Client: How does a nanobody grip a site where aromatic and aliphatic side chains, which favor burial, sit among charged and polar groups that need water or a partner? That is the problem on this bacterial HIT domain-containing protein.

The target is: MNDCPFCWIAAGHLSAHHVLQDEHTLAFLDIRPATPGHTLVIPRTHARDLWDITQERHGQVAAMVHRVAALLKAALAPEGLNVRHNTGRAAGQDVPHYHVHVVPRRTGDGLRPGWTPPPAPPQELEQVLARITQAR

The starting nanobody is: QVQLQESGGGLVQAGGSLRLSCAASGSISSFDFMGWYRQAPGKEREFVAAIFRSGKTNYRDSVKGRFTISRDNAKNTVYLQMNSLKPEDTAVYYCAASIVRGYIITTYWGQGTQVTVSS

Consultant: The site combines helical Pro5, Phe6 and Trp8 with loop residues including Met1, Asp3, His13, Leu14, Ile31 and Arg32. The starting nanobody has no reliable placement on the target. All structures and binding changes here are computed predictions, not measurements. Each step is compared with the incumbent, the best design so far.

Client: What comes of F52L+I105W, in the binder's CDR2 and CDR3?

Consultant: A predicted loss. One mutation removes an aromatic ring and the other adds a larger one, but neither design docks convincingly, so contacts cannot explain the result.

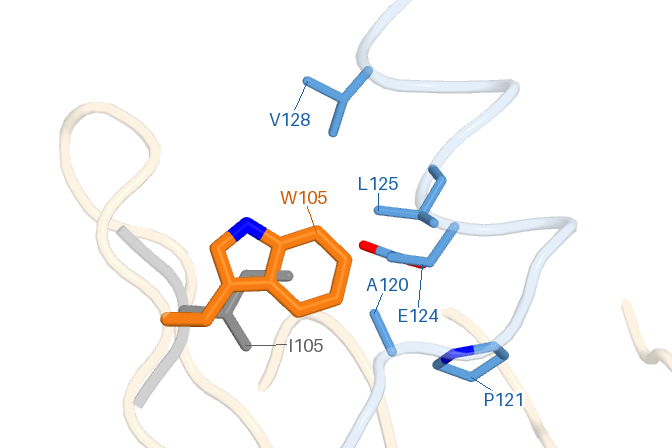
I105W near target Pro121, Glu124 and Leu125, with the old binder laid onto the new pose, the old side chain gray, the new one orange and target residues blue. In every panel, a dashed line is a polar contact in that particular model; a bond that most other predictions lack is treated as absent in the text.

Client: And I105H alone?

Consultant: That also gives a predicted loss. A polar imidazole replaces a branched hydrocarbon, and the binder's placement remains uncertain.

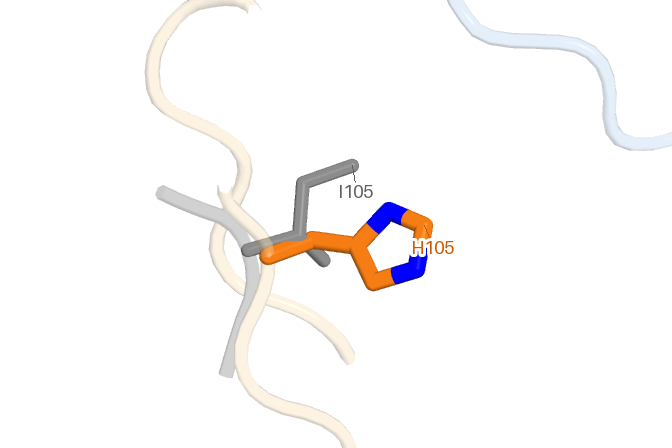
I105H, with the old binder overlaid on the new pose and no target residue near enough to draw.

Client: How about K56T+Y103I, in CDR2 and CDR3?

Consultant: The pair brings a predicted loss. It removes a positive charge and a phenol ring from the binder, with no trustworthy interface to show which matters.

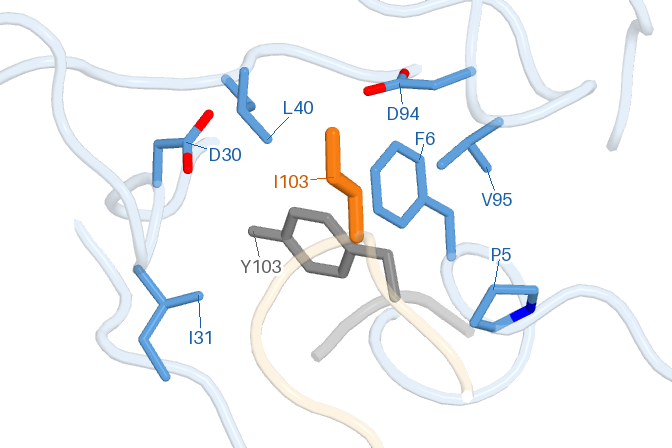
Y103I, with target residues including Phe6, Ile31, Leu40 and Val95.

Client: What does F52I do by itself?

Consultant: It comes out as a predicted loss. Isoleucine keeps the position hydrophobic, so the ring's shape may matter, though that is a weak inference without a dependable pose.

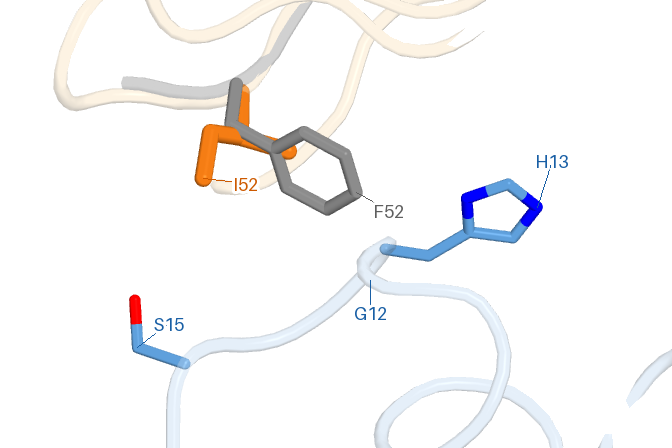
F52I near target Gly12, His13 and Ser15, with the old binder overlaid on the new pose.

Client: Suppose CDR2 takes F52Q+K56H.

Consultant: The result is a predicted loss. An amide and an imidazole offer hydrogen bonds, but no credible docking emerges to interpret. The starting design is still the incumbent.

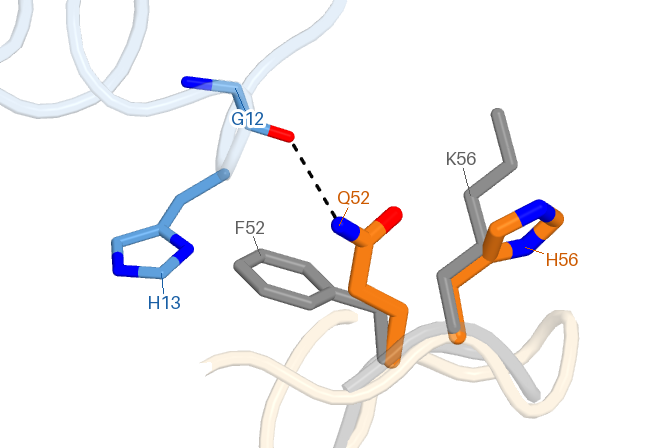
F52Q+K56H near target Gly12 and His13, with the old binder superimposed on the new pose.

Client: What about F33M, in CDR1?

Consultant: A large predicted gain, and it becomes the incumbent. The previously unplaced binder now adopts a well-defined pose, with its Met33 against target Trp8. Methionine is hydrophobic but slimmer and more flexible than phenylalanine, so it may fit against the indole where a rigid ring cannot. This mutation stands alone and earns the credit.

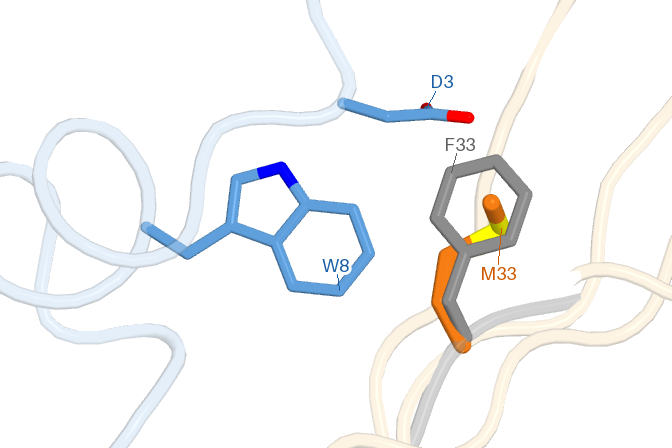
F33M, with target Asp3 and Trp8.

Client: With Met33 kept, how does K56H+G102W fare?

Consultant: It yields a predicted loss. Binder His56 rests against target His13, as the lysine does. In CDR3, Gly102 grazes target Ile31 and Arg32, whereas tryptophan only grazes Ile31, and neighboring binder Tyr103 loses its hydrogen bond to the Ile31 backbone. The indole may nudge the loop out of position, but the mutations' effects cannot be separated.

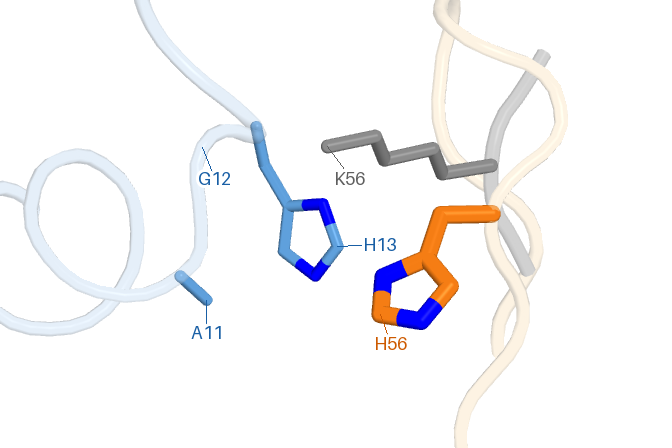
K56H, with target Ala11, Gly12 and His13.

Client: And S54V+K56S, both in CDR2?

Consultant: This step makes a predicted gain, and both mutations join the incumbent. Binder Ser54 has no consistent partner, while valine lies against target His13. At position 56, lysine's packing on that histidine gives way to a hydrogen bond from serine. An imidazole has flat faces and polar nitrogens, so the pair plausibly suits both features, though neither mutation can be credited alone.

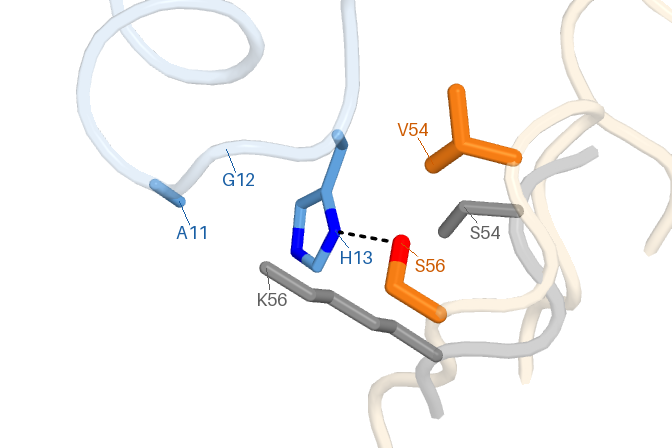
S54V+K56S, with target Ala11, Gly12 and His13.

Client: What happens with S56K+I99E?

Consultant: A predicted loss follows. The restored lysine trades serine's hydrogen bond to target His13 for packing there and a hydrogen bond to the target's Ala11 backbone. Binder Ala50 also picks up target Met1. Position 99, in CDR3, has no lasting target contact as either residue. The cost could lie in losing serine's bond or in charging CDR3; the contacts do not settle it.

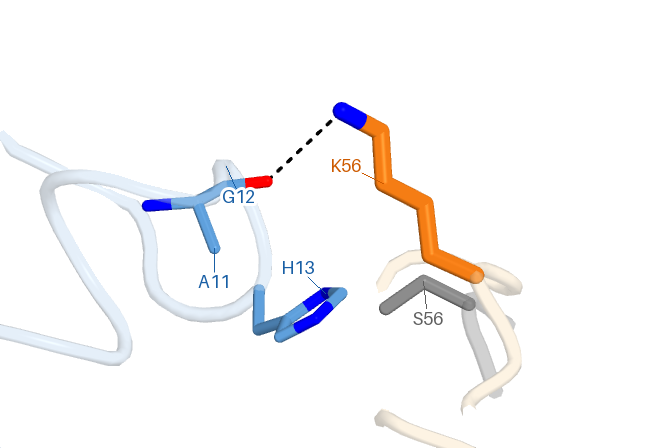
S56K, with target Ala11, Gly12 and His13.

Client: How does CDR3 respond to V100F+Y103H?

Consultant: With a large predicted loss. In the incumbent, Tyr103 nestles against target Phe6, Ile31, Leu40 and Val95 and hydrogen-bonds to the Ile31 backbone. Histidine meets only target Asp94 and Val95. Binder Phe100 keeps valine's partners, target Trp8 and Leu14, and adds Pro5.

The binder also moves. Its Phe47 gains target Asp3 and Trp8, and its Phe52 gains Leu14, but its Asp32, Val54 and Ile105 let go of Leu14, His13 and Asp3, respectively. The new contacts apparently cannot replace the old fit, and either mutation could drive the shift.

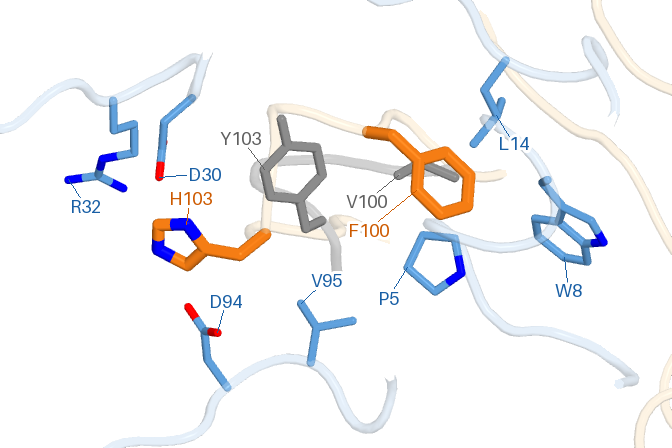
V100F+Y103H, with target residues including Pro5, Trp8, Leu14, Asp94 and Val95.

Client: What of F52N+V54N, in CDR2?

Consultant: The predicted loss is large. Binder Phe52 normally lies against target Met1, Trp8 and His13, with Val54 also on His13. With both as asparagine, the complex has no reliable pose. Small polar amides probably cannot supply the nonpolar surface this patch favors.

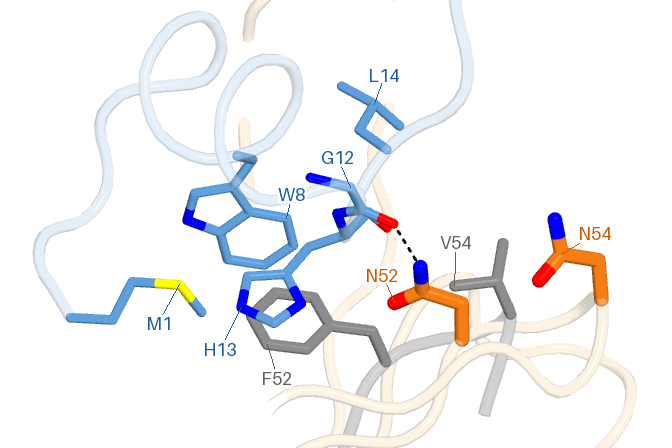
F52N+V54N, with target residues including Met1, Trp8 and His13.

Client: And V54Q+G102Y?

Consultant: Predicted binding is essentially unchanged, so the incumbent stays. Binder Gln54 only skims target Gly12, His13 and Leu14, giving up valine's firmer contact with His13. Binder Tyr102 settles against target Arg32, which glycine merely brushes. The effects may cancel, or both may be small.

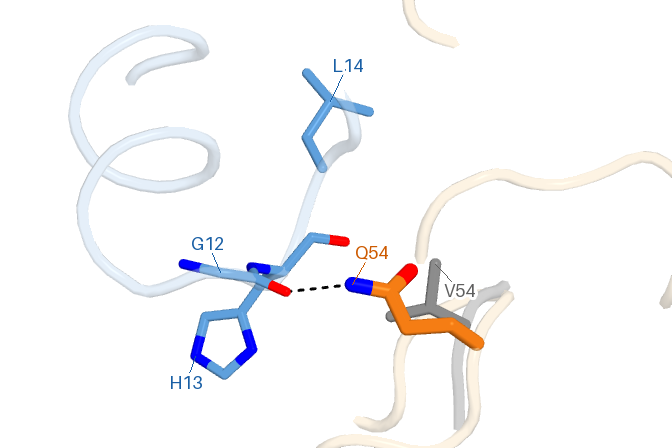
V54Q, with target Gly12, His13 and Leu14.

Client: What does Y103E+I105D do in CDR3?

Consultant: It produces a large predicted loss, and the docking becomes uncertain. In the incumbent, Tyr103 covers the target's hydrophobic patch around Phe6 and Ile31, while Ile105 lies along target Asp3, Cys4, Pro5 and Trp8. Burying carboxylates there would likely be costly, and target Asp3 could repel the new aspartate.

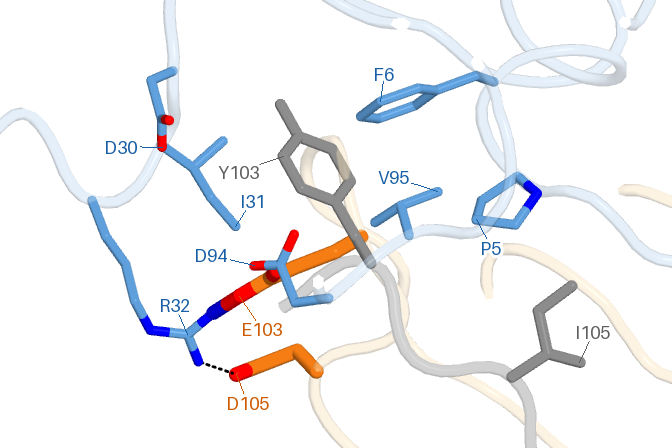
Y103E+I105D, with target residues including Pro5, Phe6, Ile31 and Val95.

Client: How about V100W on its own?

Consultant: That too is a large predicted loss. The binder's valine fits against target Trp8 and Leu14, whereas tryptophan leaves no convincing pose. Both are hydrophobic, so limited room is the likely reason. That would also fit the earlier step containing phenylalanine at this position.

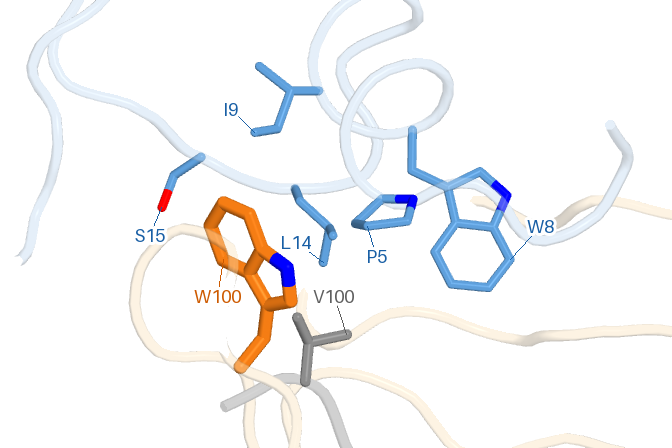
V100W, with target residues including Trp8, Ile9 and Leu14.

Client: What is the outcome of N58D+G102N, in CDR2 and CDR3?

Consultant: A predicted gain, and both are carried forward. Binder Asn102 packs against target Arg32, replacing glycine's glancing contacts with Ile31 and Arg32. Binder position 58 touches target Met1 before and after, so the contacts show no role for its new charge. Reaching Arg32 may help, but tyrosine also reaches it in a step with no net change, and neither mutation here is isolated.

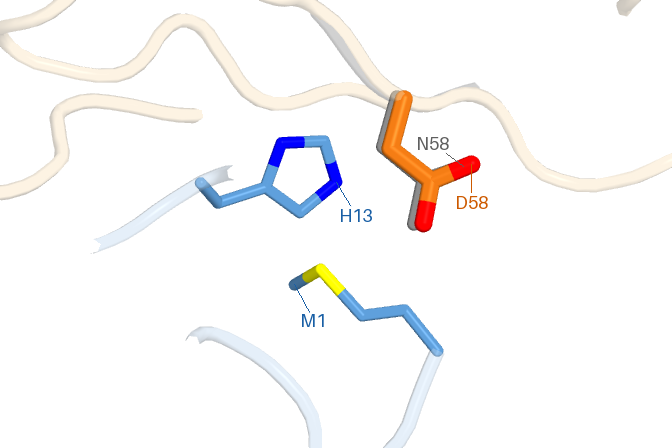
N58D, with target Met1 and His13.

Client: And T57S+S98R, in the same loops?

Consultant: Together they give a predicted loss. Binder position 57 just brushes target His13 either way. Ser98 only grazes target Trp8, while arginine packs against Trp8 and Asp3 and forms a salt bridge with the latter. Binder Ile105, however, loses its contact with Asp3. The salt bridge may not repay that displacement and the cost of stripping water from the charges.

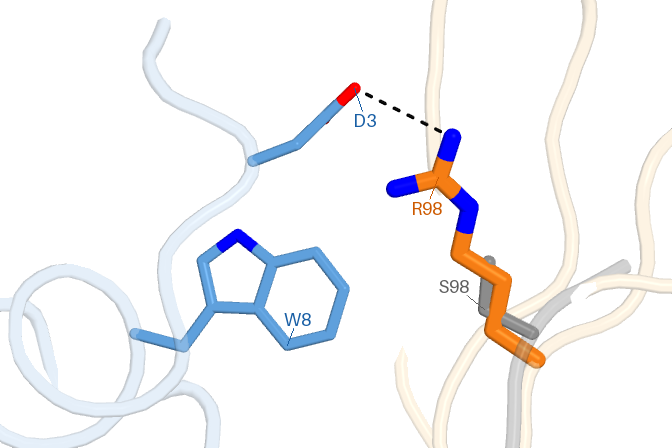
S98R, with target Asp3 and Trp8.

Client: Which design is best overall?

Consultant: The one carrying F33M+S54V+K56S+N58D+G102N. It shows a large predicted gain over the start, and its interface is modelled with confidence.

Its sequence is: QVQLQESGGGLVQAGGSLRLSCAASGSISSFDMMGWYRQAPGKEREFVAAIFRVGSTDYRDSVKGRFTISRDNAKNTVYLQMNSLKPEDTAVYYCAASIVRNYIITTYWGQGTQVTVSS

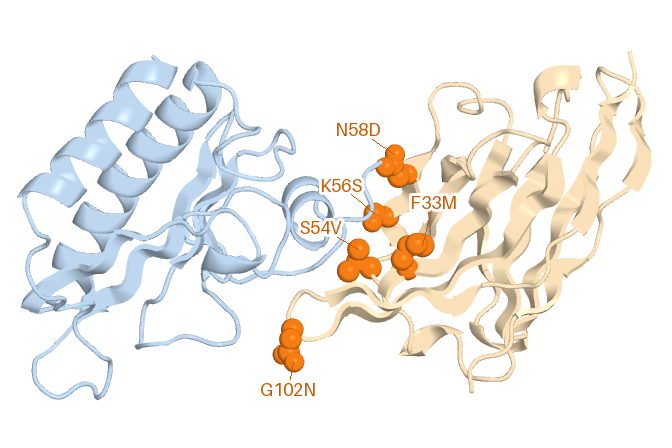
The whole final complex, with the target pale blue, the binder pale orange and side chains that differ from the start as orange spheres.

Client: So what does this target want from a binder?

Consultant: The predictions favor closely fitted hydrophobic side chains around target Trp8: the binder's flexible Met33, aromatic Phe52, compact Val100 and aliphatic Ile105. Met33 has the clearest individual support. Binder Tyr103 extends the interface across target Phe6, Ile31 and Leu40, with a hydrogen bond to the Ile31 backbone.

At target His13, they favor nonpolar Val54 together with small, hydrogen-bonding Ser56. Binder Asp58 and Asn102, also supported only as a pair, meet target Met1 and Arg32, respectively. Unmutated binder residues complete the interface: framework Tyr37 hydrogen-bonds to target Asp3, Phe47 and Ala50 cover Met1, and Asp32 lies against Leu14.

The predictions argue against a bulky ring at binder position 100, paired asparagines at 52 and 54, and paired acids at 103 and 105. They also favor preserving the existing packing over adding contacts that disturb it, even when a new contact is a salt bridge.